Mutations in an antibody Fv modelled against an HMA domain-containing protein

The target was an HMA domain-containing protein from Bacteria candidate phyla: MKIQWTIDKMKCDGCVETIAQALLLVDGLSDVTVDLNSKSVAFTADHQAAVDAARQALQAAGFPARG

The starting binder was an antibody Fv: VH: QVQLQQSGPEVVKPGASVKMSCKASGYDFTDYYMHWVRQKPGQGLDWIGYINPYDGDTDYDEKFKGKATLTSDTSTSTAYMELSSLRSEDTAVYYCARGLSPTRPLSYLPYWGQGTLVTVSS VL: DIVMTQSPDSLAVSLGERVTMNCKSSQSLFDSRFNGNKLAWYQQKPGQSPKLLIYWGFIRYSGVPDRFSGSGSGTDFTLTISSVQAEDVAVYYCQQIYSGPTFGGGTKLEIK

Predicted starting complex, target first:
């Protein structure tokens, strides 16, 4: 499953690092990109549970996703 | 628009010192550590050290202690490296590079200056 | 110091080929506090400064084409280019930041 979300609060390189660290906690993600210029995250997830976990991890880190 | 503009090439004799600059723009200079990296001709990359422009805190790889001195000037958003007691084996390109994370001194390096060539020639 | 060993030293491939290159560290780069490996990959094209490609072992940095991917864990890491382009001619370096940073010796990629 290919996912691409917008992260409206992604404003600086510190945000990029925090978002990356949050996604590290989620099993089943591959092909991960965190792009500051477009304020987006993209990844491939093994299962829907990994997608749900990624959304929850980003929200818990203070970077809720749209999409 | 993060940019790191380094000073021009230097040709010096053995035993001399050289001080090079790295002018930062496009971000708040004091929010991020500045790193320095050496690349000898035809060789790989050697980490030299970092400076935190906020408080002047520095750390160096052991082989550069006593050789390199890192300073910064917040009023001009410029980092400096001075190399002392130069020898022919110090001939290299020297890069400044800005860290990704403002909260960690050791960080991945997304932004690099163009490099300063220092040539030590008798 | 953590020693970083890259292989091969160089390789030459045709356009569109899949390429892998390896990086081995003398000790584990896994940091359990972050659930991640403190490993980066850089690209240095001829006459240019290094460019960050991959960090945390597998996360692609902003603006890096998706043909670049990182994998591996612990002490063994791989950079893959799924379909090599002419602009990929460069030397590729791995770097650890688990401790005082060290770089691998590099892998030079050429196009036949």
């Amino acid at each position: 499953m290919k996912i691409q979300w917008t992260i409206d609060k992604m404003k600086c390189d510190g945000c990029v690092e925090t978002i990356a660290q949050a996604l590290l906690l989620v099993d089943g993600l591959s092909d991960v990109t965190v792009d500051l210029n477009s304020k987006s995250v993209a990844f491939t997830a093994d299962h829907q549970a990994a997608v749900d976990a990624a959304r929850q991890a980003l929200q818990a880190a203070g970077f809720p996703a749209r999409g | 628009q993060v940019q790191l503009q380094q000073s021009g090439p230097e040709v010096v004799k053995p035993g001399a010192s050289v001080k090079m600059s790295c002018k930062a723009s496009g971000y708040d200079f004091t929010d991020y550590y500045m790193h320095w990296v050496r690349q000898k001709p035809g060789q790989g990359l050697d980490w030299i050290g970092y400076i935190n422009p906020y408080d002047g805190d520095t750390d160096y790889d052991e082989k550069f202690k006593g050789k390199a001195t890192l300073t910064s000037d917040t009023s001009t958003s410029t980092a400096y490296m001075e190399l002392s007691s130069l020898r022919s084996e110090d001939t290299a390109v020297y890069y400044c590079a800005r860290g990704l994370s403002p909260t960690r001194p050791l960080s991945y390096l997304p932004y690099w200056g163009q490099g300063t060539l220092v040539t030590v020639s008798s | 110091d953590i020693v970083m060993t890259q292989s091969p030293d160089s390789l030459a491939v045709s356009l569109g080929e899949r390429v892998t290159m390896n990086c081995k560290s003398s000790q584990s780069l896994f940091d359990s506090r972050f659930n991640g490996n403190k490993l980066a990959w850089y690209q240095q094209k001829p006459g240019q400064s290094p460019k960050l490609l991959i960090y945390w072992g597998f996360i692609r940095y902003s603006g890096v084409p998706d043909r670049f991917s990182g994998s591996g864990s612990g002490t063994d890491f791989t950079l893959t280019i799924s379909s090599v382009q002419a602009e990929d001619v460069a030397v590729y370096y791995c770097q650890q930041i688990y401790s005082g940073p060290t770089f691998g010796g590099g892998t030079k990629l050429e196009i036949k």

Residues are numbered sequentially along each chain, and binder residues are marked VH or VL. All structures were computed, and each statement about binding is a prediction drawn from a modelled interface, not a measurement.

The site comprised a target helix running from D13 to L25 and a neighbouring strand, T33 to D35, with its flanking loops. Acidic D13, E17, D31 and D35 accompanied a nonpolar patch formed by A20, L24 and V32. In the starting design, VH met the beginning of the helix, mainly through CDR-H3, while CDR-L1 met its far end and CDR-L2 lay along the strand. Each variant was made from, and compared with, the best design so far, called the working design.

VL F34Y, in CDR-L1, was predicted to favor binding and was carried forward. Both rings rested against target Q21, and the added hydroxyl found no steady partner. Elsewhere, VH R104 gained a salt bridge with target E17, and VL S62 traded its hydrogen bond to target D35 for one to the backbone of target V34. The contacts at the mutated position did not explain the gain.

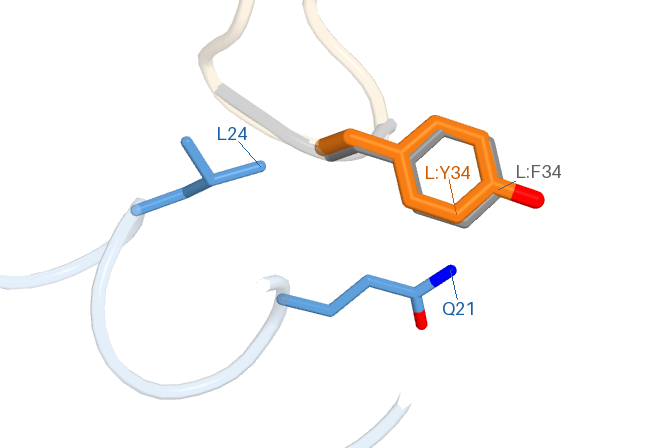
VL F34Y is shown with target Q21 and L24, with the old side chain in gray, the new one in orange and target residues in blue. Here and below, any dashes link polar atoms that lie close in one sampled model; only those that persist from model to model count as bonds in the text.

According to the model, VL F58R in CDR-L2 likely enhanced binding, and it joined the working design. Phenylalanine had lain against target L24 and V32, whereas arginine hydrogen-bonded to the L24 backbone. Target E17 also exchanged its contacts with VL W56 and VH L100 for a hydrogen bond to VH S101. A long, positive side chain may suit this spot because it can reach backbone carbonyls on an acidic surface.

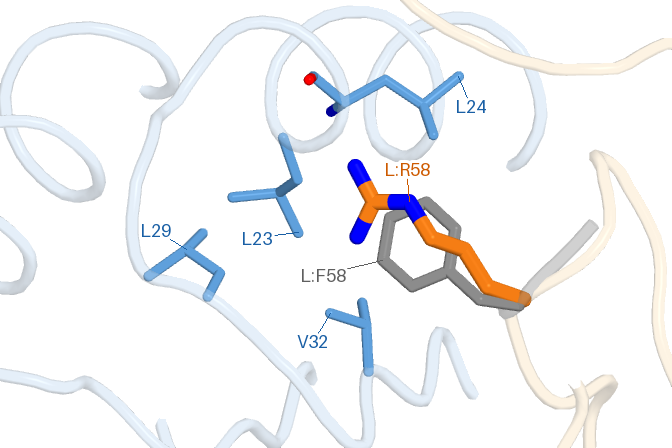
VL F58R is shown with target L23, L24, L29 and V32.

With VH L100Y in place in CDR-H3, the target was predicted to be engaged far less well than by the working design. Leucine had touched target D13, and tyrosine extended that contact to V16 and E17. The wider contact did not account for the loss, although a bulky, rigid ring may fit poorly against this part of the helix. Leucine was retained.

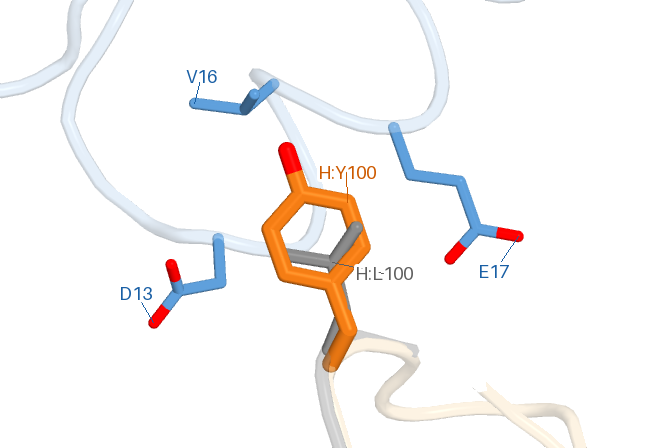
VH L100Y is shown with target D13, V16 and E17.

The VH R104Q variant, also in CDR-H3, was expected to bind about as well as the working design and was not kept. Glutamine gave up the salt bridge with target E17 and made no lasting contact of its own. VL W56 replaced VH S101 as a hydrogen-bond partner of E17, and VH L100 gained contact with target V16 and E17, which may have compensated.

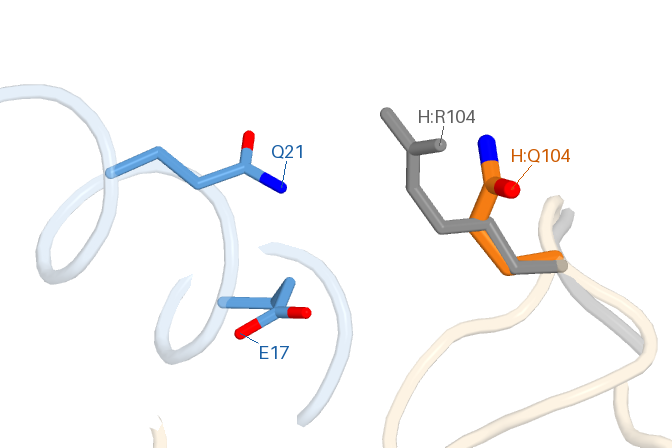
VH R104Q is shown with target E17 and Q21.

For predicted binding, the framework mutation VL Y55E was harmful, and it was discarded. Tyrosine had covered target A20, while glutamate lost that contact and brought a negative charge close to target E17. Nearby hydrogen bonds rearranged, and the one from VL R58 to the target L24 backbone disappeared. Lost nonpolar contact and charge repulsion probably both contributed.

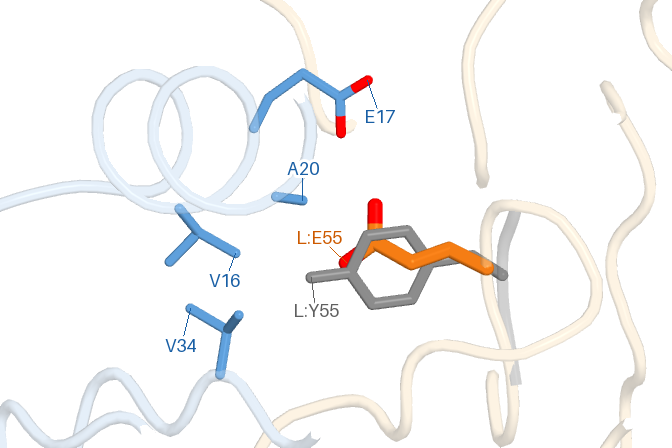
VL Y55E is shown with target V16, E17, A20 and V34.

After VH R104N, the binder was predicted to bind much as before, so the working design stood. Asparagine lost the salt bridge with target E17, and no other contacts appeared in its place. This suggested that the bridge contributed little overall, as is common when charged groups can be solvated by water instead.

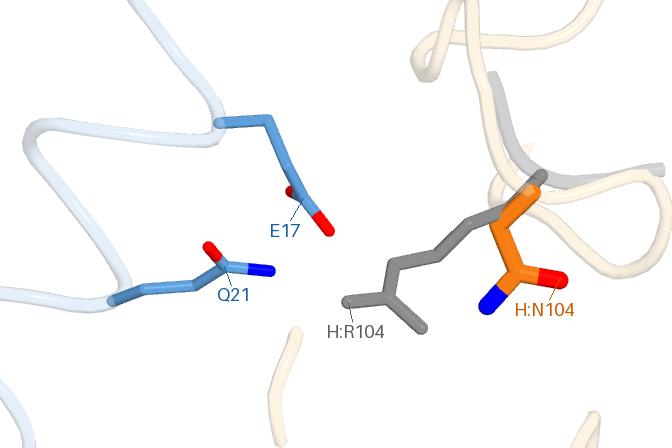
VH R104N is shown with target E17 and Q21.

VL R60L, within CDR-L2, strongly disfavored modelled binding and was dropped. Arginine had formed a salt bridge with target D31 and a hydrogen bond to T33, while its backbone paired with those of target V32 and V34. Leucine kept only the V32 backbone bond and some contact with T33. The arginine side chain therefore appeared both to supply a complementary charge and to hold the loop against the target strand.

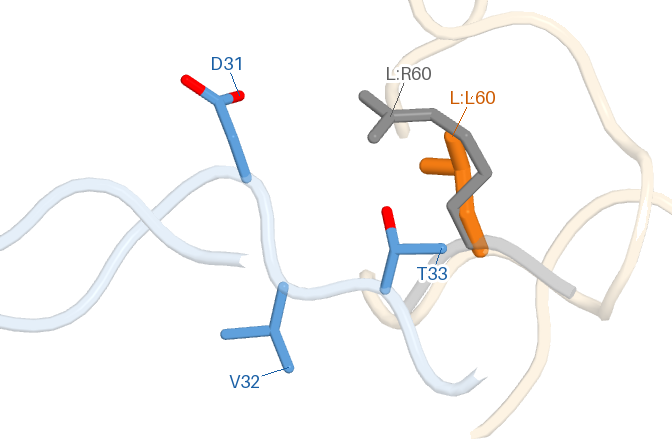
VL R60L is shown with target D31, V32 and T33.

The model indicated that VL N35K in CDR-L1 likely had no effect on binding, and it was not adopted. The asparagine hydrogen bond to the target L24 backbone gave way to contact between lysine and target L25. VL R58 meanwhile moved its hydrogen bond from the backbone of target L24 to that of L29. These exchanges seemed to be roughly even.

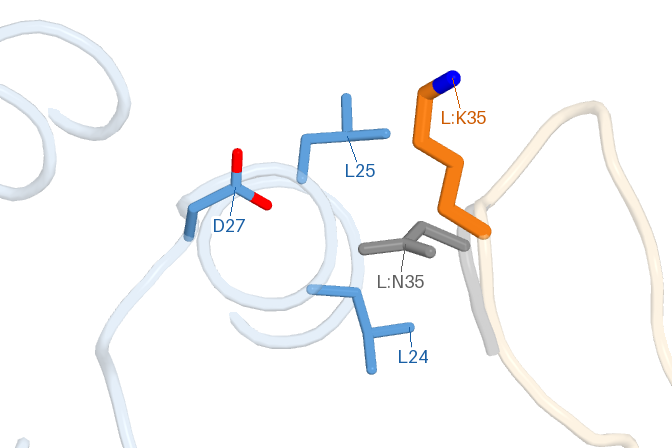
VL N35K is shown with target L24, L25 and D27.

With VL Y61I in CDR-L2, predicted engagement of the target was worse than with the working design, and tyrosine stayed. Tyrosine had hydrogen-bonded to target D13, whereas the shorter, nonpolar isoleucine had no stable contact. VL R60 also lost its hydrogen bond to target T33, though VH L100 gained contact with target E17. The lost polar contacts offered a plausible explanation.

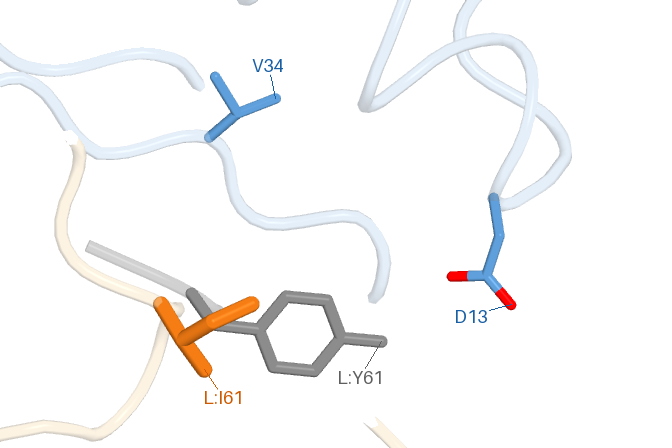
VL Y61I is shown with target D13 and V34.

The VH R104E variant was expected to bind more tightly and became the working design. Glutamate lost the salt bridge with target E17 and had no persistent target contact. VH L100 and VL W56 regained their contacts with E17, while the hydrogen bonds from VH S101 to E17 and from VL R58 to target L24 were lost. Glutamine had produced a similar rearrangement around E17 without benefit, so the contacts left the gain unexplained. Since neither neutral amide had helped, the negative charge may have acted indirectly, perhaps on the conformation of CDR-H3.

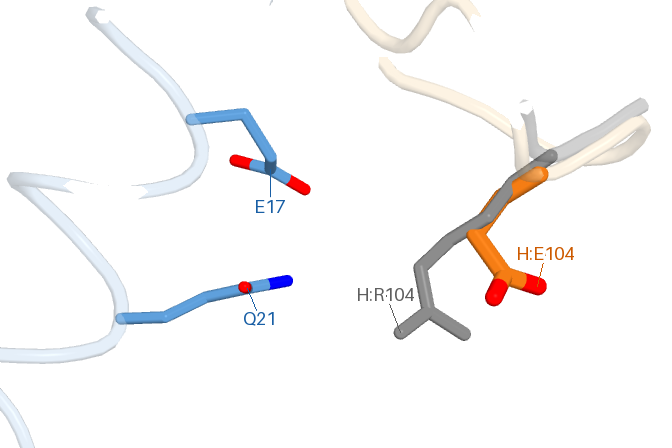
VH R104E is shown with target E17 and Q21.

VL N35K, repeated on this new working design, was inconsequential for computed binding and was left out. Lysine again exchanged the hydrogen bond to the target L24 backbone for contact with L25. Either interaction appeared adequate at this end of the helix.

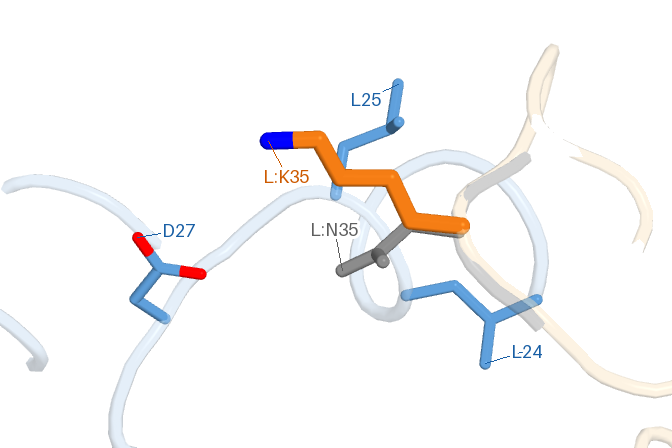
VL N35K is shown with target L24, L25 and D27.

After VL S32E in CDR-L1, the binder was predicted to bind about as before, and serine was retained. Neither residue made steady contact with the target, so the added charge probably lay too far away to matter.

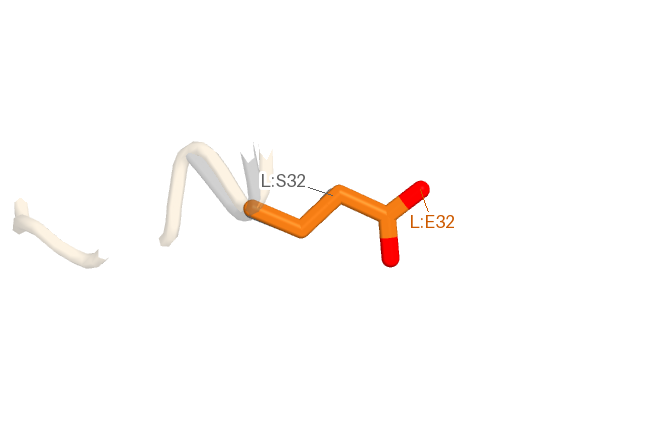
VL S32E is shown with no target residue close enough to be drawn.

VL Y34H had a neutral influence on predicted binding and was not carried forward. Histidine rested against target Q21 as tyrosine had, suggesting that a smaller, more polar ring could provide the same contact.

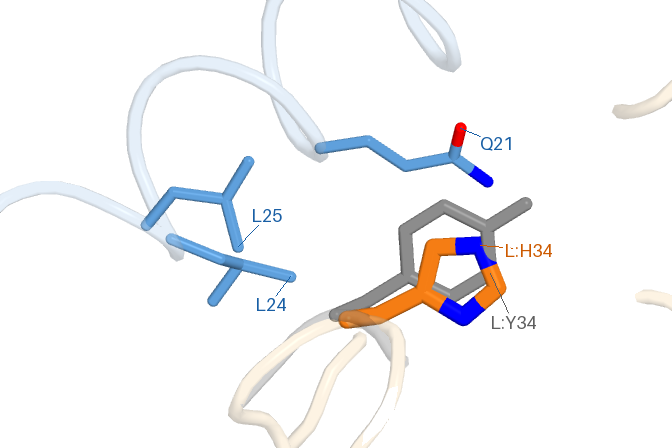
VL Y34H is shown with target Q21, L24 and L25.

By the model's account, VL S62R in CDR-L2 likely left binding unchanged, and it was set aside. Serine had touched target D35 and hydrogen-bonded to the L36 backbone. Arginine lost that bond but contacted target D35 and N37 and formed a salt bridge with D13, while VL N35 and VL R58 gained contacts at the end of the helix. However, the backbone hydrogen bonds from VL R60 to target V34 and from VL G63 to target D35 were lost. A looser hold on the strand may have cancelled the gains.

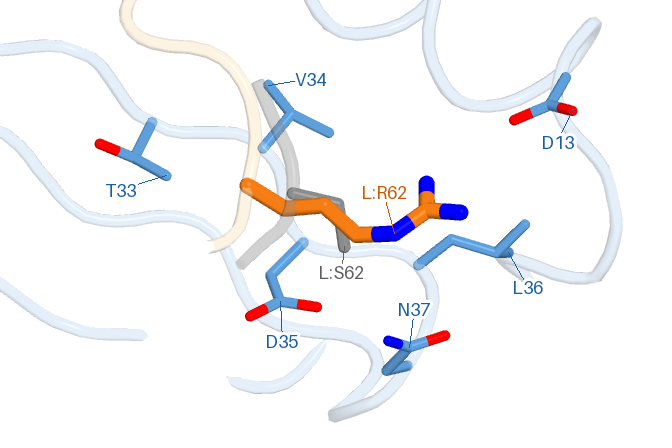
VL S62R is shown with target D13 and T33 through N37.

With the reversion VL Y34F in place, the target was predicted to be engaged about as well as by the working design, which kept tyrosine. Contact with target Q21 persisted. The hydroxyl thus seemed dispensable in this background, and the earlier benefit of VL F34Y may have depended on its context.

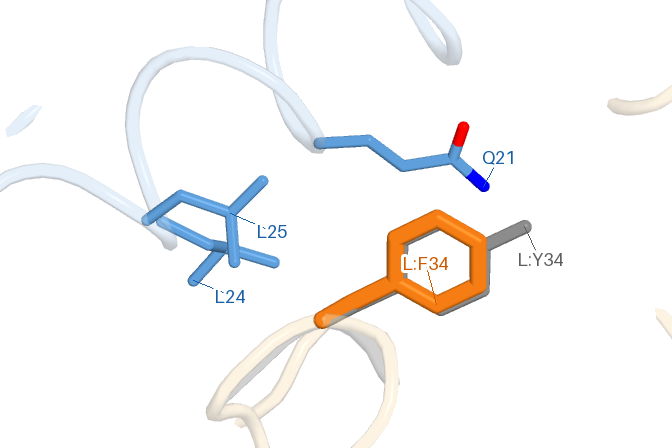
VL Y34F is shown with target Q21, L24 and L25.

The VL S62D variant was expected to bind far less tightly than the working design and was rejected. Aspartate replaced the hydrogen bond to target L36 with bonds to N37, but placed a negative charge beside target D35. The backbone bonds from VL R60 to target V34 and from VL G63 to target D35 were again lost. Because VL S62R had lost these without a net penalty, charge repulsion, with no offsetting salt bridge, was the likely difference.

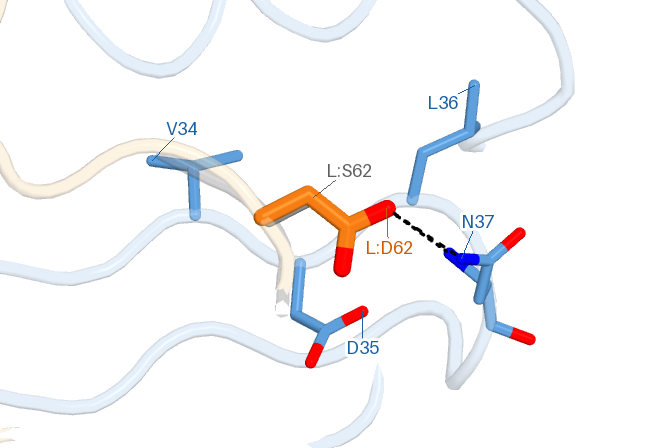
VL S62D is shown with target V34, D35, L36 and N37.

The best design combined VL F34Y, VL F58R and VH R104E. Its interface was modelled with confidence, and it was predicted to bind far better than the starting design.

Its sequence was: VH: QVQLQQSGPEVVKPGASVKMSCKASGYDFTDYYMHWVRQKPGQGLDWIGYINPYDGDTDYDEKFKGKATLTSDTSTSTAYMELSSLRSEDTAVYYCARGLSPTEPLSYLPYWGQGTLVTVSS VL: DIVMTQSPDSLAVSLGERVTMNCKSSQSLFDSRYNGNKLAWYQQKPGQSPKLLIYWGRIRYSGVPDRFSGSGSGTDFTLTISSVQAEDVAVYYCQQIYSGPTFGGGTKLEIK

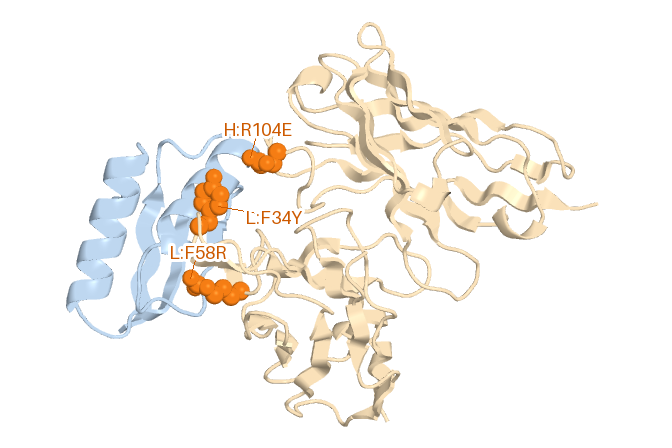
The final complex is shown with the target in pale blue, the binder in pale orange and the side chains from VL F34Y, VL F58R and VH R104E as orange spheres.

Overall, the predictions favored a binder that pairs CDR-L2 with the target strand and covers the adjacent helix. They preferred arginine at VL 60 to meet target D31 and T33, arginine at VL 58 to reach the target backbone, tyrosine at VL 55 over target A20, tyrosine rather than isoleucine at VL 61, and leucine at VH 100 against the helix. VH R98 and VH Y111 held target D13, and VL W56 and VL I59 covered the nonpolar patch, although these positions were never varied. Glutamate was favored at VH 104 despite having no steady target contact, while VL 34 accepted each ring tried and VL 35 accepted asparagine or lysine. The predictions argued against acidic residues at VL 55 and VL 62, close to target E17 and D35, against tyrosine at VH 100, and against replacing VL R60 with a nonpolar side chain such as leucine.